# A nanobody interface with the ASCH domain-containing protein of Weeksella virosa

Target sequence: MQTRNLLLPIKQEYYDQILAGTKKIETREVTYENMLTYCDADCDYIYTYDDGNIIPREYDTVTFMAKDREQMVVKVDKIKVFMLLDEETNKYEMKQDEYGLDYYPTVAEIHLAGIISK

Starting nanobody, numbered sequentially like the target: QVQLVESGGGPVEAGGSLRLSCAASGRTSSIRQMAWFRQAPGKEREFLSVLVGLGFKTSIADSVKGRFTMSRDPAKITVYLQMNGLKPEDTAVYYCAASSSTSLKGYKKPEYYDDWGQGTQVTVSS

Modelled complex:
Amino acid sequence: MQTRNLLLPIKQEYYDQILAGTKKIETREVTYENMLTYCDADCDYIYTYDDGNIIPREYDTVTFMAKDREQMVVKVDKIKVFMLLDEETNKYEMKQDEYGLDYYPTVAEIHLAGIISK
Amino acid sequence: QVQLVESGGGPVEAGGSLRLSCAASGRTSSIRQMAWFRQAPGKEREFLSVLVGLGFKTSIADSVKGRFTMSRDPAKITVYLQMNGLKPEDTAVYYCAASSSTSLKGYKKPEYYDDWGQGTQVTVSS
Repeated sequence: MQTRNLLLPIKQEYYDQILAGTKKIETREVTYENMLTYCDADCDYIYTYDDGNIIPREYDTVTFMAKDREQMVVKVDKIKVFMLLDEETNKYEMKQDEYGLDYYPTVAEIHLAGIISK
Repeated sequence: QVQLVESGGGPVEAGGSLRLSCAASGRTSSIRQMAWFRQAPGKEREFLSVLVGLGFKTSIADSVKGRFTMSRDPAKITVYLQMNGLKPEDTAVYYCAASSSTSLKGYKKPEYYDDWGQGTQVTVSS
């Protein structure tokens, strides 16, 4: 089987935290431009489980690229993709972008396991 | 090339409801936006609604907000326009449109869209 690898640029600060083991989850905003990177989707729609939760695109490893650092390959435990809830109201936050389009802010959490190479 | 086929139009009494469908076929993997427009006789095409990424982002025109709702079938490349509280001024040919653009600038303009259906007539009688 081929290993499914995600290449991500990252700031040196967060690279170093991952290397040190103090950062175990990398969080990225899901946008119109990158939704095919994080979501099990095609250009027509984003796939969901029966309960409406977004099905993530699966990766086995992530390779982090930071300035003045060697590429670091890290095993992926899991990826979660979800719309942000307002904790006070327990309702999904709806926003409008600069073009007047309504959207729900959505994030991908990449849960990291062990470092494979650095 | 994408082919779009609208259906569900027809005559309806004022206050009534219709649900339009638009089925896409062909190179549907290139579709990034699907939209509804309408054109009344002697007028320009009017933007009604759009789904970007088939629901990741949406818009509906203020003139029909609260009465019209755009949705999609999660299992196939079909979008719907649910039209409630229909009025005689809603009489028009309704068009489905699709675009492969990576930019969101201009999505309310007909020139933004690459592919169009032939349209379905909606006639609202008083």

All structures and binding outcomes described here were computed, and none was measured.

## The binder loops near target Tyr32

The first variant combined Val52Leu, Phe56Gln and Ser59Thr in CDR2 with Leu104Ile in CDR3. Val52 and Leu104 had rested against target Tyr32 and Leu101, with Leu104 also reaching Tyr99. Phe56 had packed against target Val30, Thr31, Tyr32 and Met35, while Ser59 grazed Gly100 and Leu101. Following these mutations, the binder was predicted to bind much more weakly. No reliable pose emerged, and the loss could not be assigned to one mutation.

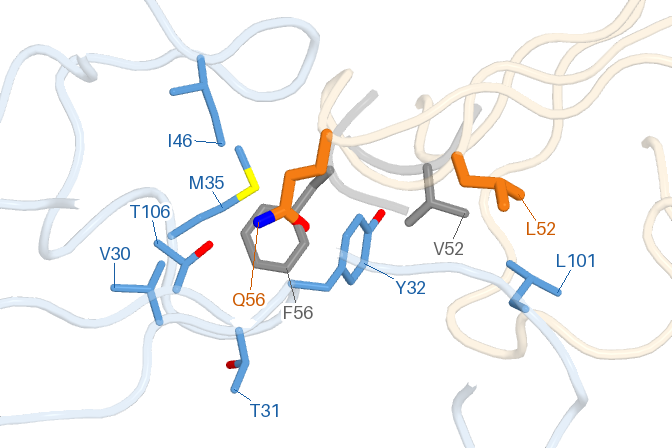
Phe56Gln and Val52Leu near target Tyr32, Met35 and Leu101, with old side chains gray, new ones orange and target residues blue. Dashes in these pictures mark polar contacts in a single prediction; only those that persist from model to model count as bonds in the text.

Gly53Leu added a side chain where the binder lightly touched target Tyr32 and Met35. For this variant, predicted binding strength shrank. Its placement was uncertain; there may have been little room beyond glycine.

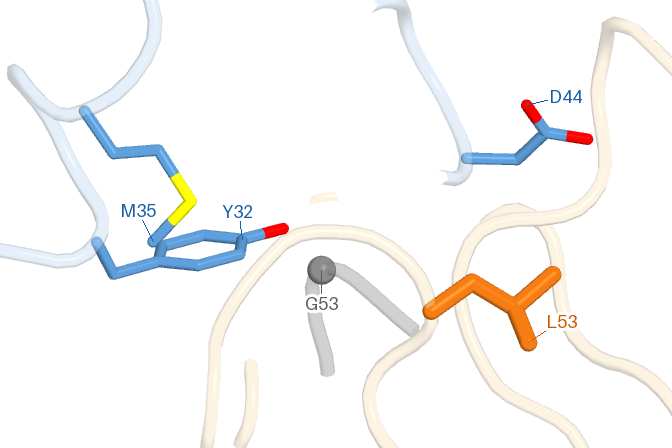
Gly53Leu beside target Tyr32, Met35 and Asp44.

Thr102Ile replaced a CDR3 residue that skimmed target Tyr32. The computed outcome for engagement of the target was a loss. No dependable pose was found, though this position may prefer a polar side chain.

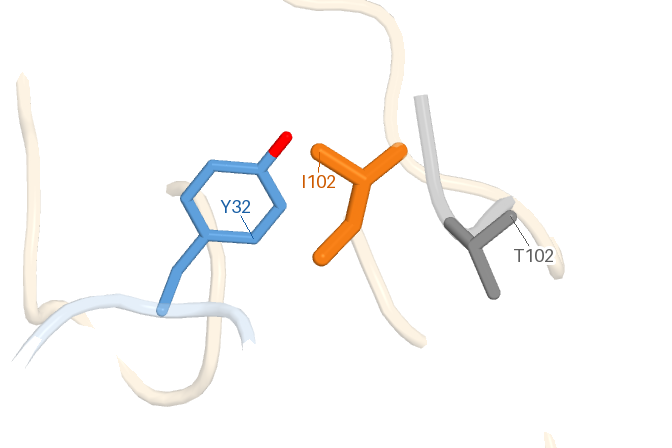
Thr102Ile beside target Tyr32.

Phe56Pro removed the ring lying against target Val30, Thr31, Tyr32 and Met35. This variant was predicted to leave the binder far less able to bind. The complex was poorly defined, perhaps because proline both offers less surface and constrains the backbone.

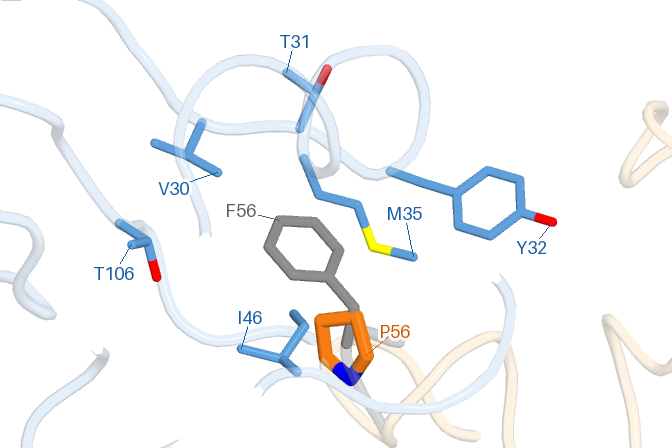
Phe56Pro near target Val30, Thr31, Tyr32 and Met35.

Phe56Arg put a long, charged side chain on the same patch. Relative to the running best, still the starting design, it made a poorer predicted binder. No convincing pose resulted, and burying a charge there was probably costly.

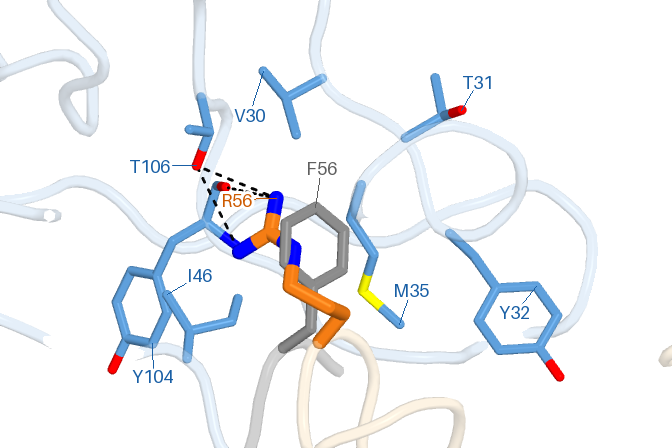
Phe56Arg near target Val30, Tyr32, Met35 and Ile46.

Phe56Tyr kept the ring at that patch and added a hydroxyl. Following this mutation, the binder was expected to bind more weakly. Its position was again unresolved; the hydroxyl may have lacked space or a hydrogen-bond partner.

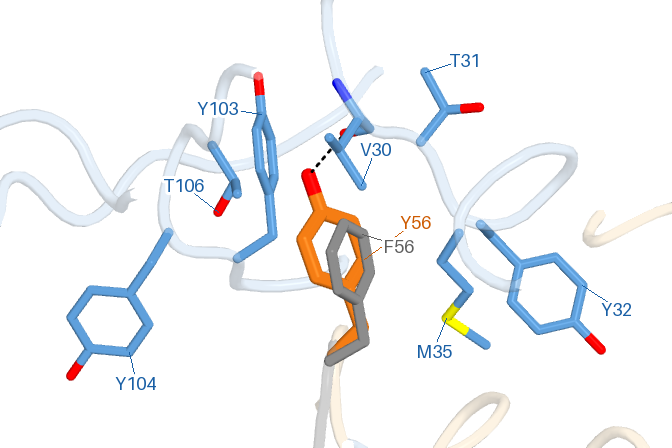
Phe56Tyr near target Val30, Tyr32, Met35 and Tyr103.

## The contacts with target residues 43 to 45 and 99 to 102

The next variant joined Thr28Arg and Ser29Arg in CDR1 to Gly53Tyr and Leu54Tyr. Thr28 and Ser29 had brushed target Cys43, Thr28 also Asp44. Gly53 had grazed target Tyr32 and Met35, and Leu54 had leaned on Asp44 and Tyr45. Predicted binding strength fell, and no trustworthy pose remained. Crowding at position 53 was plausible, but all four side chains had grown.

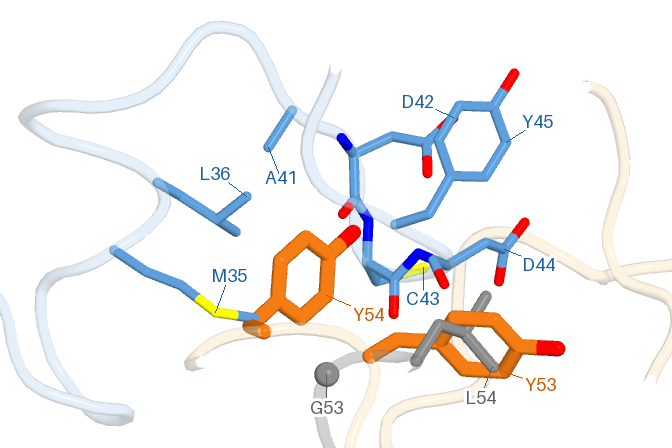
Leu54Tyr and Gly53Tyr, laid onto the earlier pose, near target Met35, Asp44 and Tyr45.

Gln33Ser, Thr58Ser, Thr102Arg and Lys109Ser were then made together. Gln33 had hydrogen-bonded to target Tyr32, and Thr58 had paired backbone to backbone with target Asp102. Thr102 had only skimmed Tyr32, and Lys109 had no stable contact. The predicted outcome was an improvement, and this variant became the running best. Ser58 kept the backbone bond, Arg102 barely reached Tyr32, and neither Ser33 nor Ser109 steadily touched the target. These contacts did not explain the gain or single out a mutation.

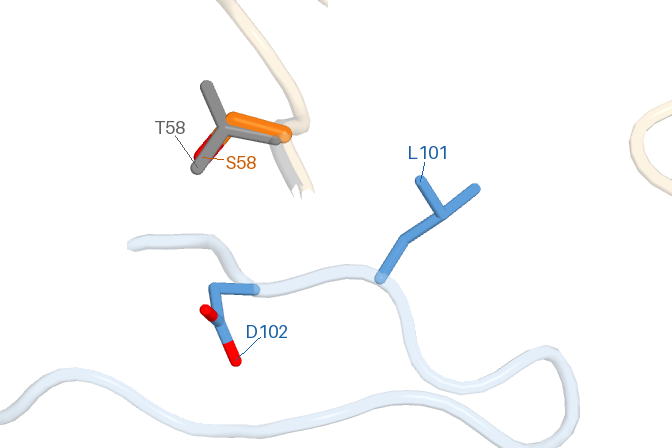
Thr58Ser beside target Leu101 and Asp102.

On this new background came Ser29Gly, Gly53Thr, Ser58Val and Tyr107Phe. Ser29 had no steady contact, Gly53 grazed target Tyr32, Met35 and Ile46, and Ser58 held the bond to Asp102. Tyr107 packed against target Tyr99 and Leu101 and hydrogen-bonded to the Tyr99 backbone. The variant was expected to leave the binder much less able to bind, and it could not be placed reliably. Replacing Gly53 had again accompanied a loss, although the other mutations could have contributed.

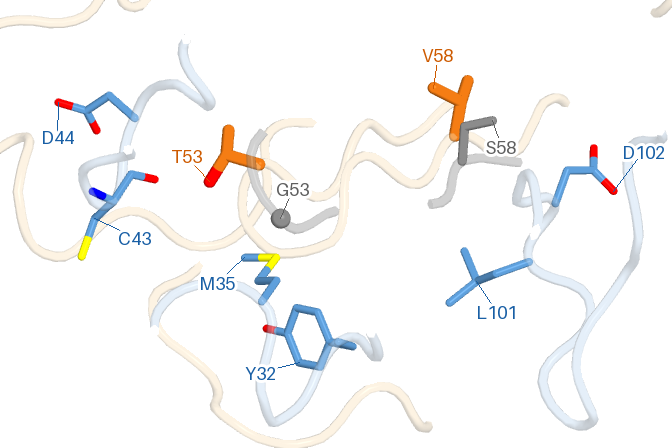
Ser58Val and Gly53Thr, laid onto the earlier pose, near target Tyr32, Met35, Leu101 and Asp102.

Val52Phe enlarged a residue packed against target Tyr32 and Leu101. Relative to the running best, it made a poorer predicted binder. Phe52 kept both contacts and binder Lys57 gained one with Tyr32, but Phe56 lost target Met35. The ring probably displaced its neighbours.

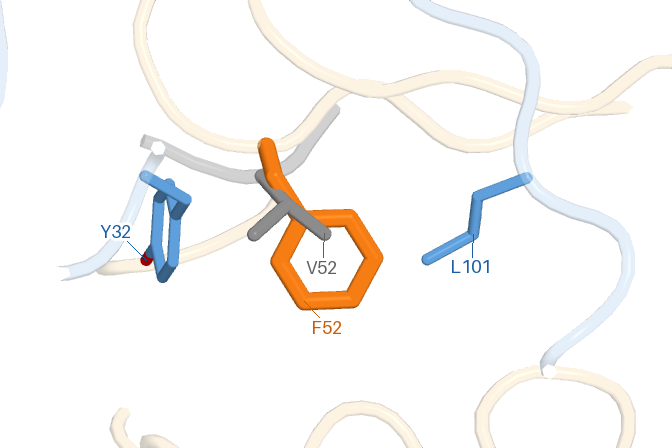
Val52Phe beside target Tyr32 and Leu101.

Val50Phe changed a CDR2 residue that only just reached target Leu101. Following this mutation, the binder was predicted to bind far more weakly. No credible pose was obtained, suggesting that a ring did not fit there.

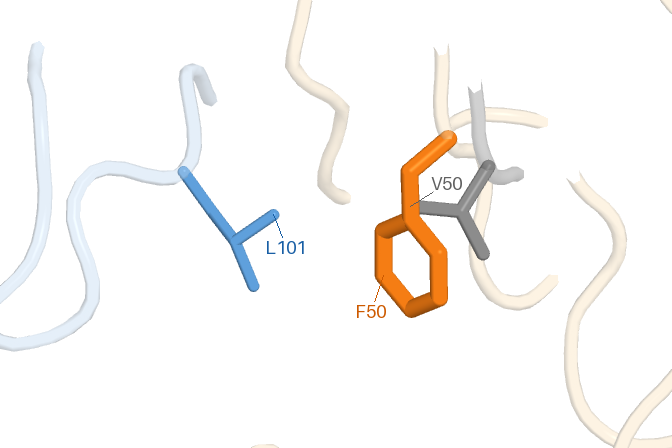
Val50Phe beside target Leu101.

Val52Ala shortened the side chain touching target Tyr32 and Leu101. For this variant, computed binding strength declined. Ala52 lost Leu101 and scarcely met Tyr32. Together with Val52Phe, this suggested a space suited to valine's size.

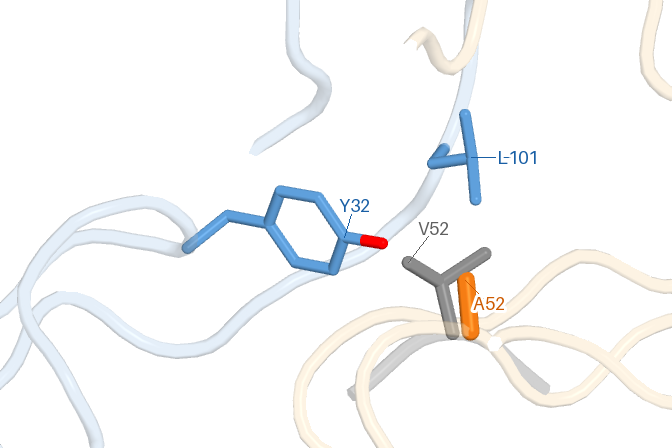
Val52Ala beside target Tyr32 and Leu101.

## CDR1 and the hydrophobic contacts

Arg32Asn replaced a CDR1 residue in faint contact with target Tyr32. The predicted outcome for engagement was an improvement, and the mutation was carried forward. Asn32 hydrogen-bonded to target Tyr32, binder Arg102 gained a backbone hydrogen bond with that tyrosine, and Tyr107 gained a bond to the target Gly100 backbone. The short amide probably fitted better beside the tyrosine than arginine had.

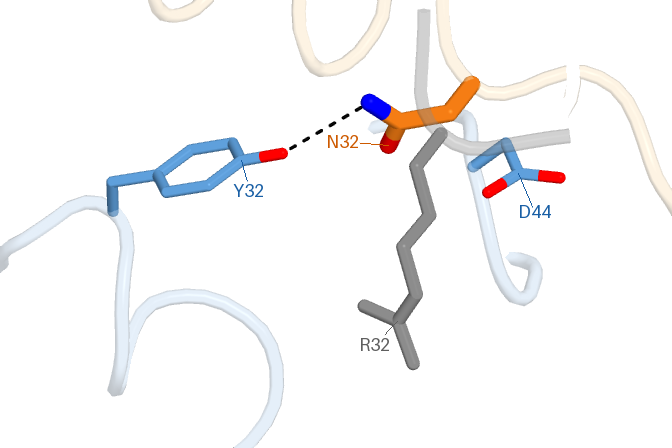
Arg32Asn near target Tyr32 and Asp44.

Val50Ile added one carbon to the residue grazing target Leu101. This variant was predicted to leave the binder about as able to bind, and was not retained. Ile50 still barely met Leu101, and Tyr107 lost its Gly100 bond. The position apparently tolerated modest growth without benefit.

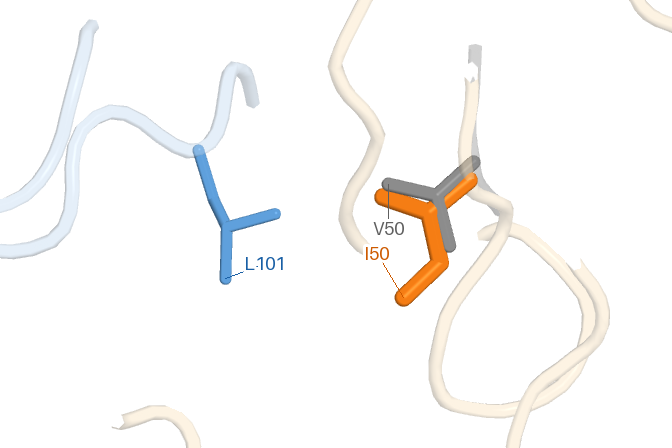
Val50Ile beside target Leu101.

Another variant combined Thr28Val, Asn32Tyr, Leu104Val and Tyr107Phe. Thr28 had brushed target Asp44, Asn32 had bonded to Tyr32, and Leu104 had packed against Tyr32, Tyr99 and Leu101. Tyr107 had rested on target Leu101 and bonded to the Tyr99 and Gly100 backbones. The predicted binder was roughly equivalent to the running best, which stood. Val28 still brushed Asp44, and Phe107 kept only its packing. Target Tyr32 lost contact with binder positions 52 and 104 and its hydrogen bonds with 32 and 102, but gained packing from Leu54 and the binder's new tyrosine. Gains and losses may have cancelled.

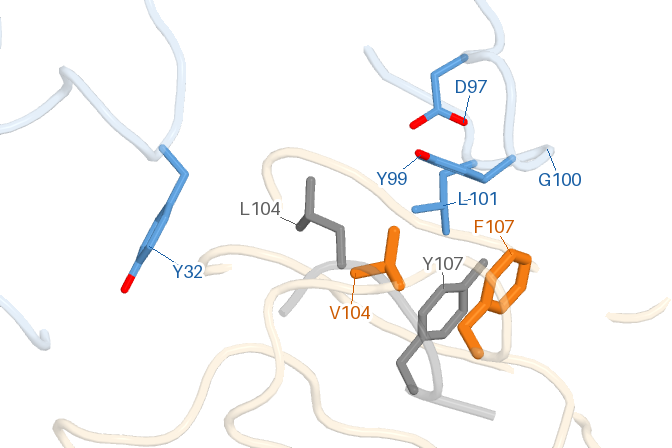
Leu104Val and Tyr107Phe near target Tyr32, Tyr99, Gly100 and Leu101.

Phe56Trp enlarged the ring contacting target Val30, Thr31, Tyr32, Met35 and Ile46. Following this mutation, the binder was expected to bind about as strongly as before, and Phe56 stayed. Trp56 kept those contacts and added target Cys39, Ile54 and Thr106, while Tyr107 lost its Gly100 bond. The patch seemed to accept a larger, mostly nonpolar ring without rewarding it.

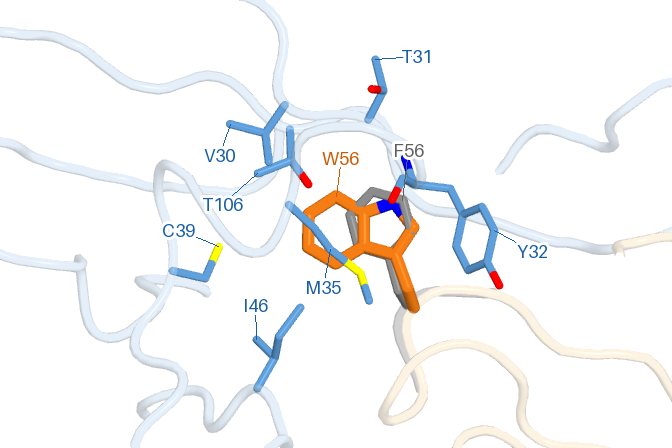
Phe56Trp near target Tyr32, Met35, Cys39, Ile46 and Thr106.

Leu54Phe changed the residue lying against target Asp44 and Tyr45. For this variant, predicted binding strength grew, and it became the running best. Phe54 packed against target Met35 instead, and the Tyr107 bond to Gly100 was lost. Methionine probably suited a nonpolar side chain better than aspartate did. Tyrosine at this position had been tried only alongside other mutations, so the two rings could not be compared.

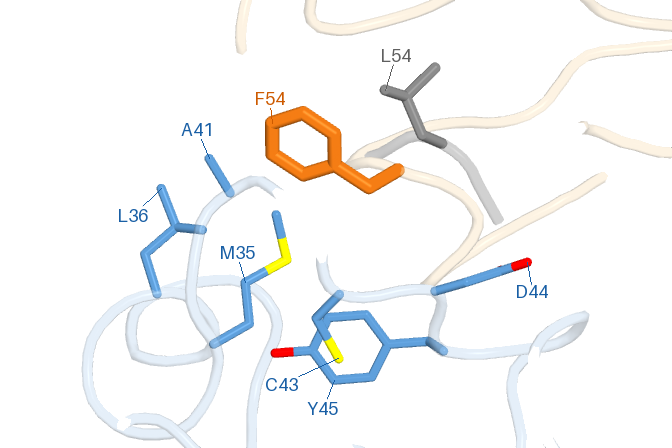
Leu54Phe near target Met35, Leu36, Asp44 and Tyr45.

## The assembled interface

The best design overall carried Arg32Asn, Gln33Ser, Leu54Phe, Thr58Ser, Thr102Arg and Lys109Ser. It was predicted to bind far better than the starting nanobody, with moderate confidence in the modelled interface.

Final sequence: QVQLVESGGGPVEAGGSLRLSCAASGRTSSINSMAWFRQAPGKEREFLSVLVGFGFKSSIADSVKGRFTMSRDPAKITVYLQMNGLKPEDTAVYYCAASSSRSLKGYKSPEYYDDWGQGTQVTVSS

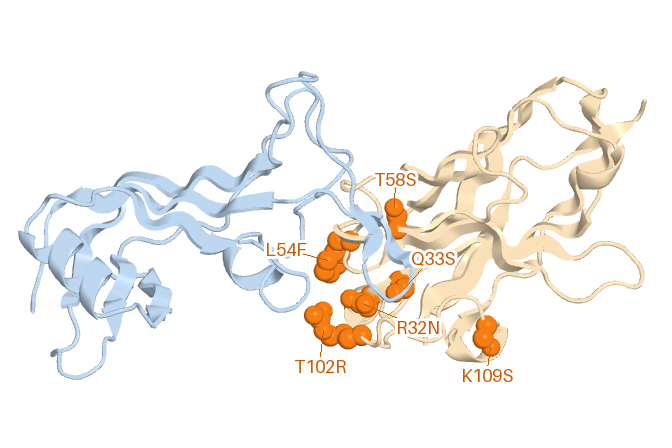
The final complex, with the target pale blue, the binder pale orange and side chains that differ from the start as orange spheres.

The predictions favored a binder that surrounded target Tyr32, Met35 and Leu101 with well-sized nonpolar side chains: valine at 52, phenylalanine at 54, phenylalanine or tryptophan at 56, and valine or isoleucine at 50. Asn32 and Arg102 supplied hydrogen bonds to target Tyr32, although the benefit of Arg102 was never isolated.

Leu104, Lys105 and Tyr107 covered the target's Tyr99 and Leu101 region, where the Tyr107 hydroxyl appeared dispensable in one combination. The backbone at binder position 58 paired with target Asp102. Lys57 and framework Arg72 formed salt bridges with target Asp97 and Asp44, respectively, but neither was varied.

The predictions disfavored replacing Gly53, placing phenylalanine at 50 or 52, shrinking Val52 to alanine, introducing isoleucine at 102, and putting proline, arginine or tyrosine at 56.